Scientist: The target is a Cupin 2 conserved barrel domain-containing protein from unclassified Betaproteobacteria, possibly just one domain of it. The site lies mostly on its beta strands and adjoining loops.

The target sequence: MGSGLQIIRREQSARSRQHRGIFSQVIYERDGLEILHTEMESGSVFDSQEFGDFSAAHYVIEGTPVFRQLHERADLMPGDSIVFLDQNAYTISNGAPDRSVFLSVLFKPCAAQLESNQLATKETLA

The starting minibinder, 73 residues long: MSIKNMTRKELKKALTKDFVEFLRLLHEVIEEIRKNDEVDEEKLEELLEALDKLYEIHKRMVELEQEQKKEKN

Computed backbone of the complex, before any changes:
């Protein structure tokens, strides 16, 4: 009955962020690939420019977040997904009274982010 | 087609396709858990394989970016 799954508790995550009603946890990380679990309170807005250049996909678990890129708007519901591979800025907003919860897969195509991770590892081992 | 032989344009297309496939599999796993309180191990293996493929495509795109920088410099 074994699965290949590992349980990573929210408190065990090495990298988490809370900012303006948005709580994100890195639940899987592998050399520039990150999978994040994000909760957005009512009224919160995520701005992709605050987190650098990346390609991303999002899968909505709960709520009705609104995704905007350039002149386009996508209102998503649980079970919907959206993909941003052009590295243009986009926003996610939660204008509903209930929280929004979604999973994200991020790819960081810049070698500088890989180098930054290696430097952090060296400092820890030192 | 082998990932190592793909151009940057082909890799971007493959990445888009594989993101969608990964998300489709993720949706199926979540729905199976909600409906049955368990998940088919075979379905989980498919999901994990899709994740590995996404990682390999990303890794190759990074390699090509590094090769492009060397040629410009």
């Amino acid at each position: 009955m074994g699965s290949g799954l590992q349980i990573i508790r929210r408190e065990q995550s090495a990298r988490s962020r809370q900012h303006r009603g948005i709580f994100s946890q890195v639940i899987y990380e592998r050399d520039g690939l990150e999978i994040l679990h994000t909760e957005m309170e009512s009224g919160s807005v995520f701005d992709s420019q605050e987190f650098g250049d990346f390609s991303a996909a999002h899968y909505v678990i709960e709520g009705t977040p609104v995704f905007r890129q350039l002149h386009e708007r996508a209102d998503l519901m649980p079970g919907d997904s959206i993909v941003f591979l052009d590295q243009n800025a986009y926003t996610i907003s939660n204008g509903a009274p209930d929280r929004s919860v979604f999973l994200s897969v991020l790819f960081k195509p810049c070698a500088a982010q890989l180098e930054s991770n290696q430097l952090a590892t060296k400092e820890t081992l030192a | 087609m082998s990932i190592k032989n793909m151009t940057r344009k082909e890799l971007k297309k493959a990445l888009t396709k594989d993101f969608v496939e990964f998300l489709r599999l993720l949706h199926e796993v979540i729905e199976e858990i909600r409906k049955n309180d368990e998940v088919d191990e075979e379905k989980l293996e498919e999901l994990l394989e899709a994740l590995d493929k996404l990682y390999e495509i990303h890794k190759r795109m990074v390699e090509l970016e590094q090769e492009q920088k060397k040629e410009k410099n």

Colleague: Every complex here is a predicted structure, and every effect on binding is computed from its modelled interface, not measured.

Scientist: How does the binder mutant L44I/E65P fare?

Colleague: Both positions are in helix 2, with no contacts to assign because the starting design has no reliable placement on the target. The mutant performs about the same in silico. It also lacks a dependable pose, so neither substitution is kept.

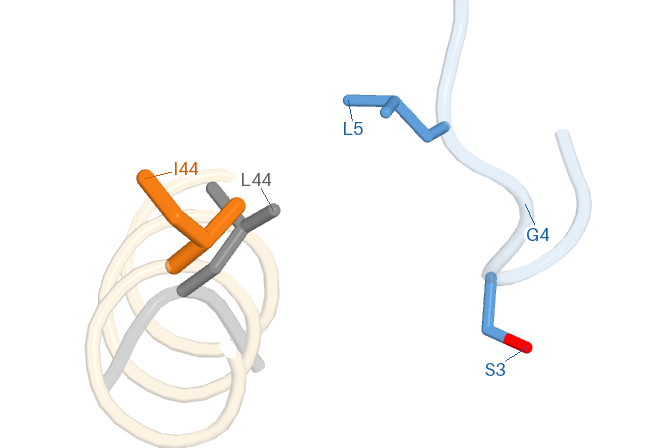
Binder substitution L44I, with the old side chain gray, the new one orange, and target residues S3, G4 and L5 blue. Here and below, any dashes link polar atoms that lie close in one sampled model; the text goes by what most predictions agree on, which may be fewer bonds.

Scientist: What about E65L alone, replacing that same glutamate with leucine?

Colleague: It far outperforms the starting design in silico and becomes the parent sequence. The binder now has a credible pose, yet L65 makes no consistent contact with the target. Leucine may influence the binder's own helices, but the contacts don't explain the gain.

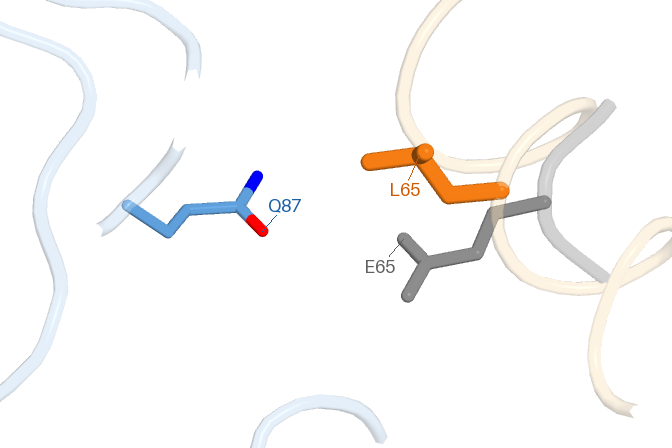
E65L near target Q87, with the old binder laid onto the new pose.

Scientist: In helix 1, what does R8Y do?

Colleague: Binder R8 has no regular partner on the target. The mutant underperforms the parent sequence by a wide margin in silico and can no longer be placed reliably. Interface contacts offer no explanation, and arginine stays.

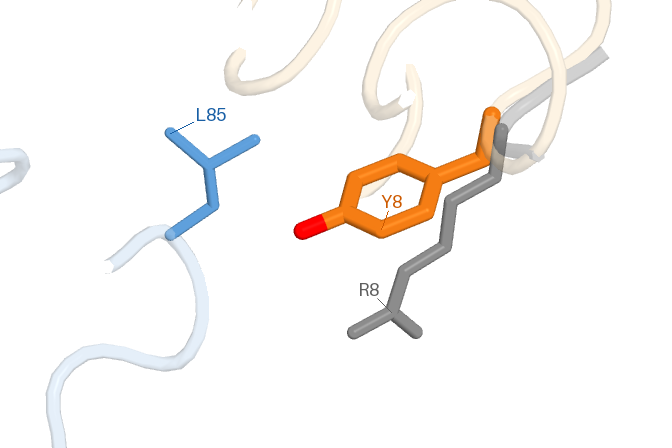
R8Y near target L85, with the mutant laid onto the earlier design's pose.

Scientist: And L23V, in the same helix?

Colleague: Binder L23 nestles among target A57, H58, Y59, L103 and V105, all on strands. In silico, the valine mutant underperforms badly. No convincing pose remains, probably because valine is too short to fill that space, and its beta branching also suits a helix less well.

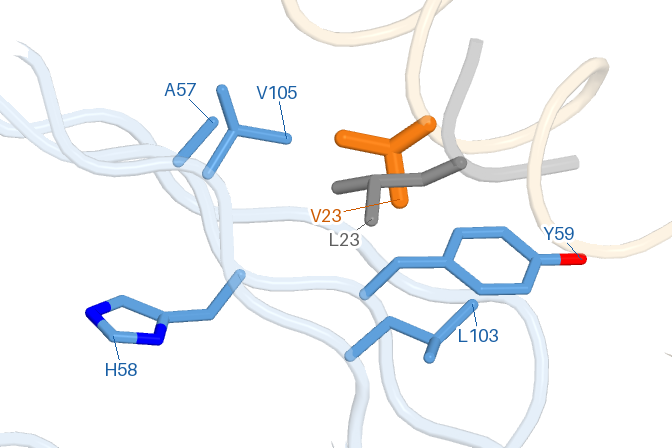
L23V with target A57, H58, Y59, L103 and V105.

Scientist: One helical turn earlier, what happens with F19L?

Colleague: Binder F19 lies against target A57, V83, L85, V105 and F107. This mutant outperforms the parent sequence in silico and is carried forward. L19 retains target A57, V105 and F107, and the pose shifts. Binder L15 now reaches target F107, binder L23 adds target S104, and binder R24 meets target Y59. The smaller side chain seemingly lets the helix settle more evenly against the strands.

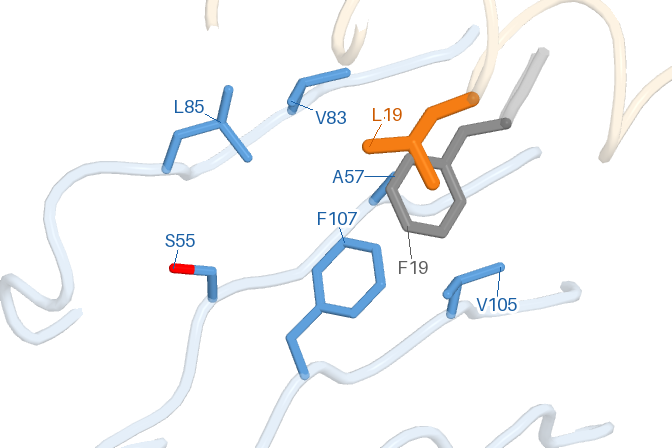
F19L with target A57, V83, L85, V105 and F107.

Scientist: How about L26H/L51M, one substitution in each helix?

Colleague: Binder L26 rests on target L103, and binder L51 on target Y28. Together the substitutions greatly underperform in silico. M51 still touches target Y28, but H26 moves to target I27. Binder H27 also loses its hydrogen bond to target Y59, and binder I30 leaves target L103. A polar ring may unsettle this stretch of helix 1, though the two effects can't be separated.

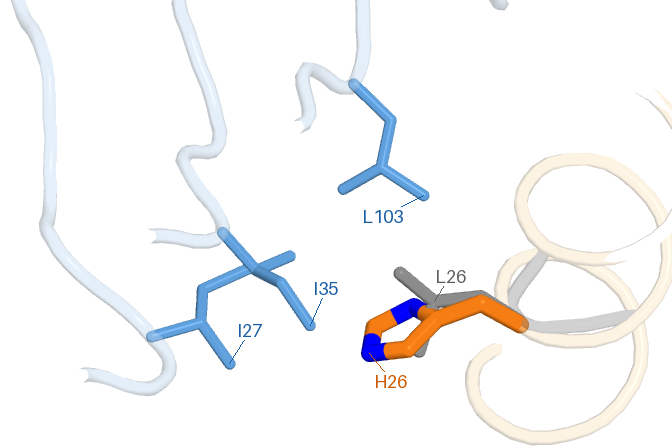
L26H with target I27, I35 and L103.

Scientist: Suppose that leucine on target L103 becomes glutamate, L26E?

Colleague: That underperforms the parent sequence heavily in silico. E26 still touches target L103, so preserving a contact is not enough. The likely cost is stripping water from a charged group against a hydrophobic surface.

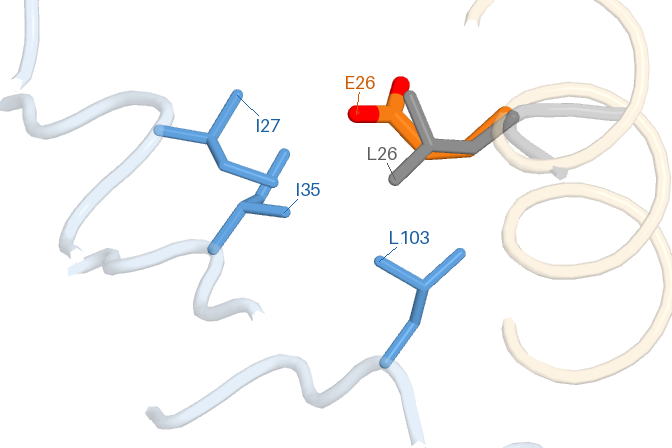
L26E with target I27, I35 and L103.

Scientist: What comes of L19K/I33A, both in helix 1?

Colleague: Binder L19 contacts target A57, V105 and F107, while binder I33 leans on I7 in a target loop. The mutant underperforms severely in silico, with no trustworthy pose. Lysine would bring charge into a nonpolar patch and alanine would remove packing, so either could be responsible.

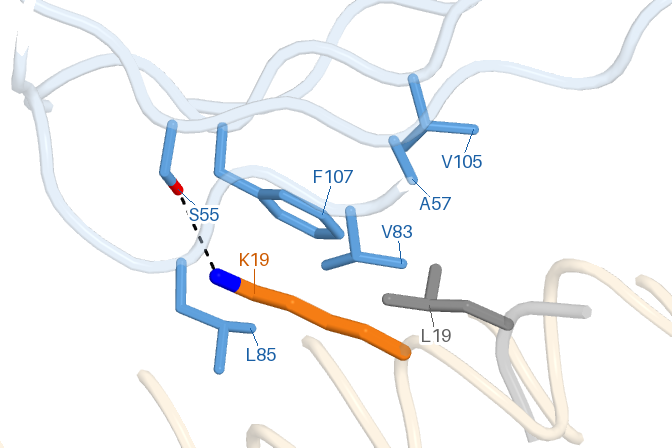
L19K with target A57, V83, L85, V105 and F107.

Scientist: And L26K/V62M?

Colleague: Binder L26 sits on target L103, whereas V62, in helix 2, has no lasting target contact. In silico this pair underperforms by a long way, and its placement becomes uncertain. Given the glutamate result, position 26 plausibly tolerates neither charge, although V62M may contribute.

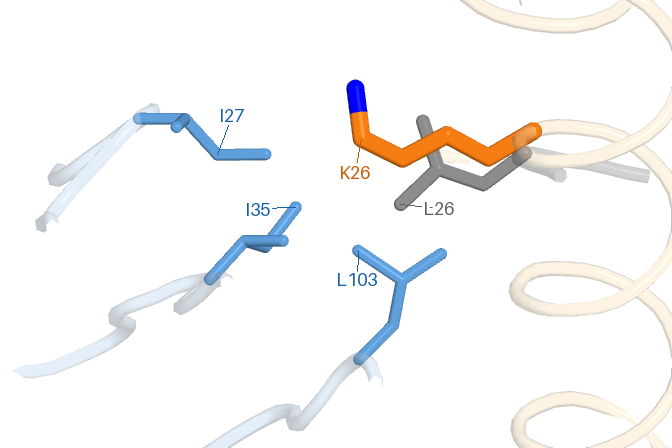
L26K with target I27, I35 and L103.

Scientist: What does L23Y/L44I give?

Colleague: Binder L23 now touches target A57, H58, Y59, L103, S104 and V105, and binder L44 touches target L5. The mutant markedly underperforms in silico, losing any well-defined pose. Tyrosine may be too bulky for such an enclosed position. L44I isn't cleared, though, since its earlier appearance was in a binder that already lacked a pose.

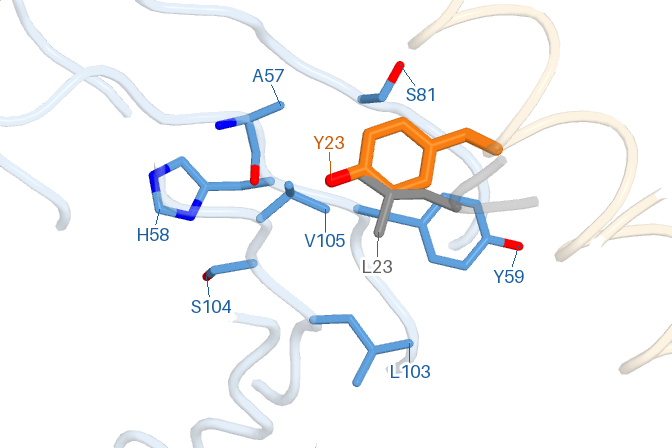
L23Y with target A57, H58, Y59, L103, S104 and V105.

Scientist: What if tyrosine replaces the binder's L26 on target L103, giving L26Y?

Colleague: The parent sequence far outperforms it in silico. Y26 lies against target I27 and I35 instead, the pose shifts, and binder L23 loses target S104. The large ring appears to find its new partners at the expense of the helix's seating.

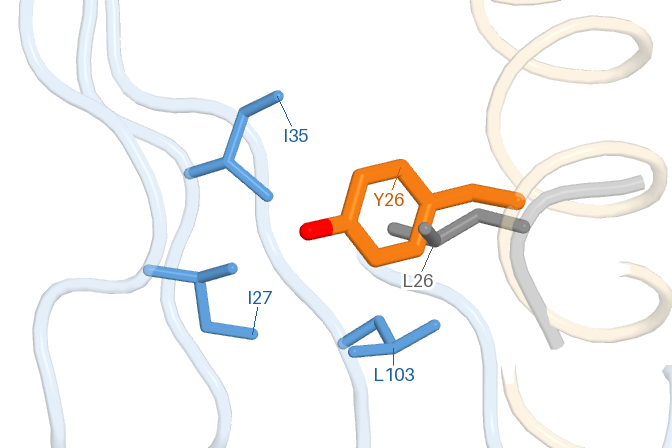
L26Y with target I27, I35 and L103.

Scientist: How does R24K/Y55F compare?

Colleague: Binder R24 lies on target Y59. Binder Y55, in helix 2, contacts target R30 and D31 and hydrogen bonds to the latter. The pair outperforms in silico, and both substitutions join the parent sequence. K24 keeps target Y59, while F55 gives up target D31 and rests on target R30 and L33. Nonpolar packing may be worth more here than the hydroxyl's hydrogen bond, but neither substitution can be credited alone.

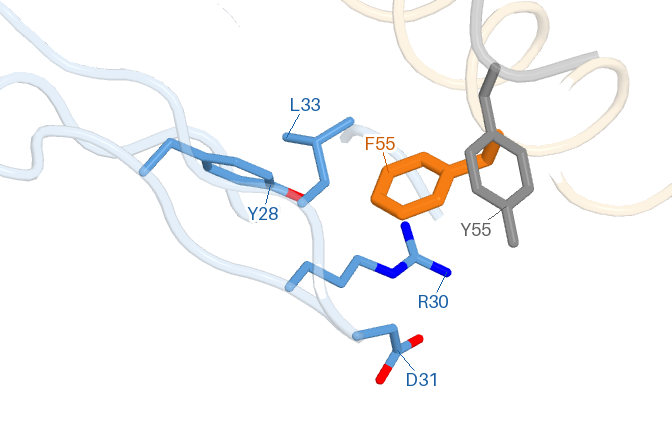
Y55F with target Y28, R30, D31 and L33.

Scientist: A turn away in helix 2, what about L51R?

Colleague: Binder L51 now touches target Y28 and L33. The mutant is roughly level with the parent sequence in silico and isn't adopted. In a shifted pose, R51 keeps only target Y28. Arginine's long stem can perhaps pack there while its charge stays in water.

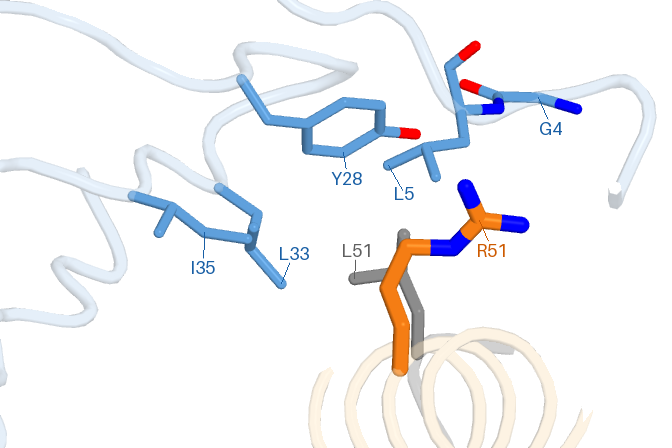
L51R with target L5, Y28, L33 and I35.

Scientist: And L23W, at the leucine enclosed by target A57 to Y59 and L103 to V105?

Colleague: Tryptophan underperforms drastically in silico. The binder has no dependable placement, which suggests the double ring cannot fit the space that leucine fills.

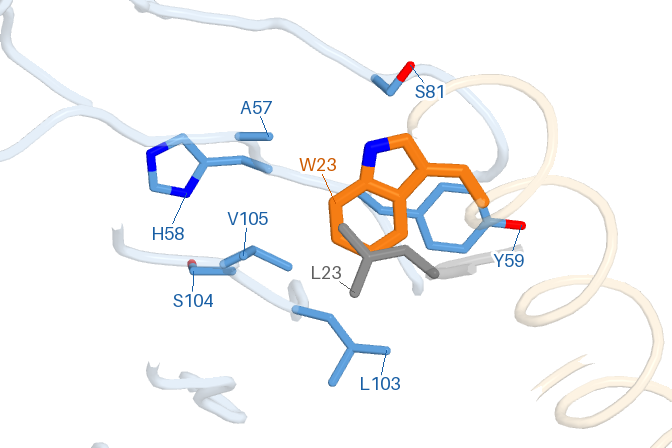
L23W with target A57, H58, Y59, L103, S104 and V105.

Scientist: What does L23R do among those same neighbours?

Colleague: It too underperforms by a large margin in silico, leaving the pose unresolved. Arginine would presumably bury a charge there. With smaller, larger and charged replacements all faring poorly, this position seems to select for both shape and hydrophobicity.

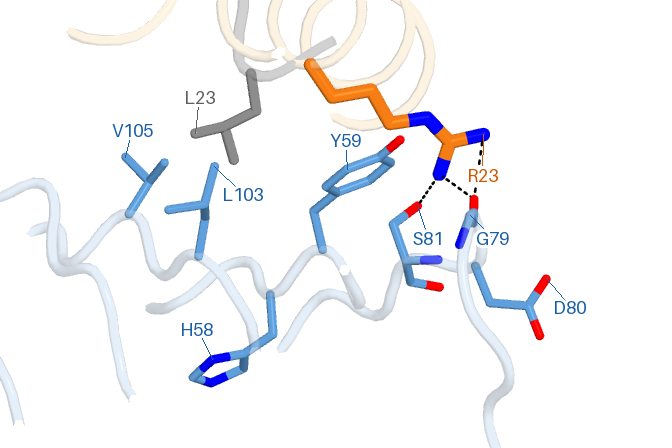
L23R with target H58, Y59, S81, L103 and V105.

Scientist: Toward the start of helix 1, how does K12R do?

Colleague: Binder K12 lies along L85 in a target loop. The result is essentially a tie in silico, so lysine remains. R12 makes the same contact, probably because either side chain offers a hydrocarbon stem.

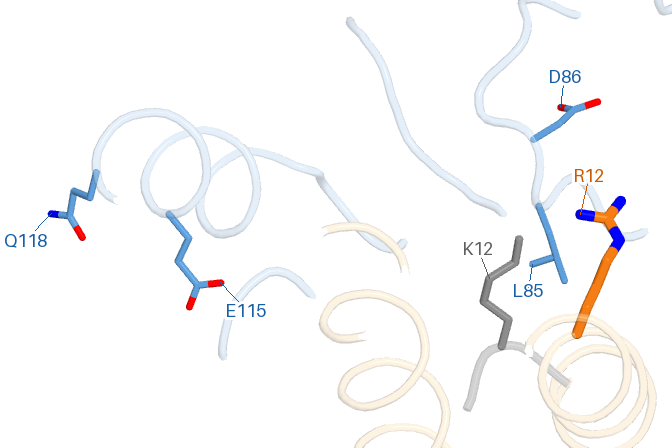
K12R with target L85, D86, E115 and Q118.

Scientist: What about lengthening an acid in helix 2 with D52E?

Colleague: Binder D52 only grazes target R30. Performance is about unchanged in silico, and aspartate stays. E52 forms a salt bridge with target R30, but binder L51 loses target L33. These effects may cancel, or the bridge may add little in competition with water.

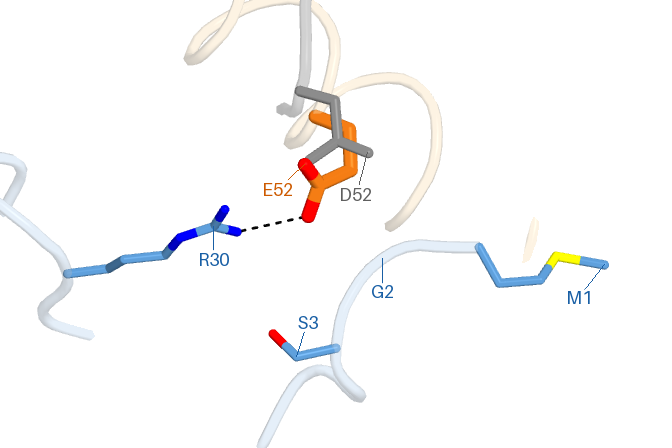
D52E with target M1, G2, S3 and R30.

Scientist: And the combination K12R/I30L?

Colleague: Binder K12 touches target L85, and binder I30 touches target L103. In silico the mutant roughly matches the parent sequence, which is retained. Both contacts survive, suggesting that these helix 1 positions accept close chemical relatives.

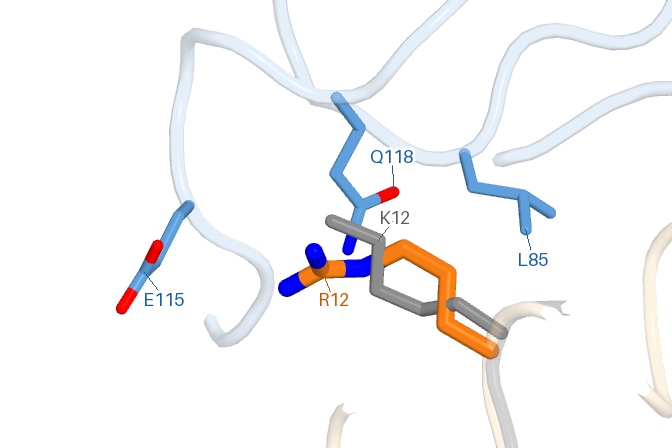
K12R with target L85, E115 and Q118.

Scientist: What is the effect of L65F?

Colleague: Binder L65 has no persistent target contact. The mutant underperforms the parent sequence in silico, although F65 reaches target S116. An added contact need not help, and the contacts don't reveal why leucine is preferred.

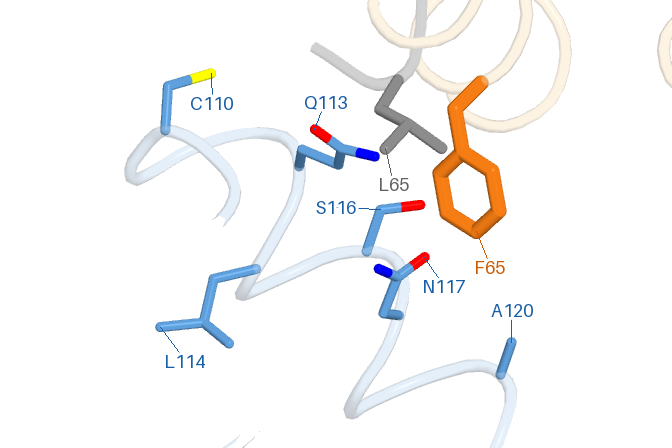
L65F with target Q113, L114, S116 and N117.

Scientist: Which design is best overall?

Colleague: The one carrying F19L/R24K/Y55F/E65L. It far outperforms the starting design in silico, and its interface is predicted with confidence.

Its sequence: MSIKNMTRKELKKALTKDLVEFLKLLHEVIEEIRKNDEVDEEKLEELLEALDKLFEIHKRMVELLQEQKKEKN

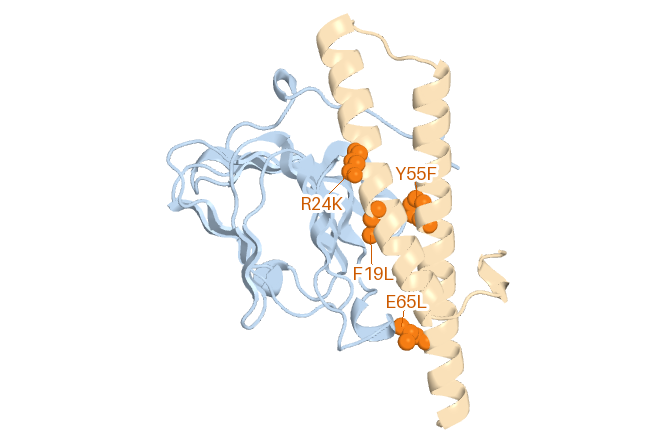
The whole final complex, with the target pale blue, the binder pale orange, and the side chains that differ from the start as orange spheres.

Scientist: So what does this target want from a binder?

Colleague: The predictions favor a hydrophobic helix face laid across the target's strands, centered on three binder leucines. L19 covers target A57, V105 and F107, L23 fits between target A57 to Y59 and L103 to V105, and L26 rests on target L103. Binder L15, F22, I30 and I33 extend that face. Polar support comes from binder H27 hydrogen bonding to target Y59 and binder D37 forming a salt bridge with target R9.

On helix 2, binder L44 and L48 cover target L5, while binder L51 and F55 meet target L33. F55 is favored together with K24. The models also prefer leucine at binder position 65 and arginine over tyrosine at 8, though neither preferred residue steadily touches the target. Binder positions 12, 30, 51 and 52 allow some variation.

For predicted binding, avoid shrinking, enlarging or charging L23, putting charged or polar aromatic side chains at 26, and adding bulk or, probably, charge at 19. At those central positions, the predictions favor medium-sized aliphatic side chains.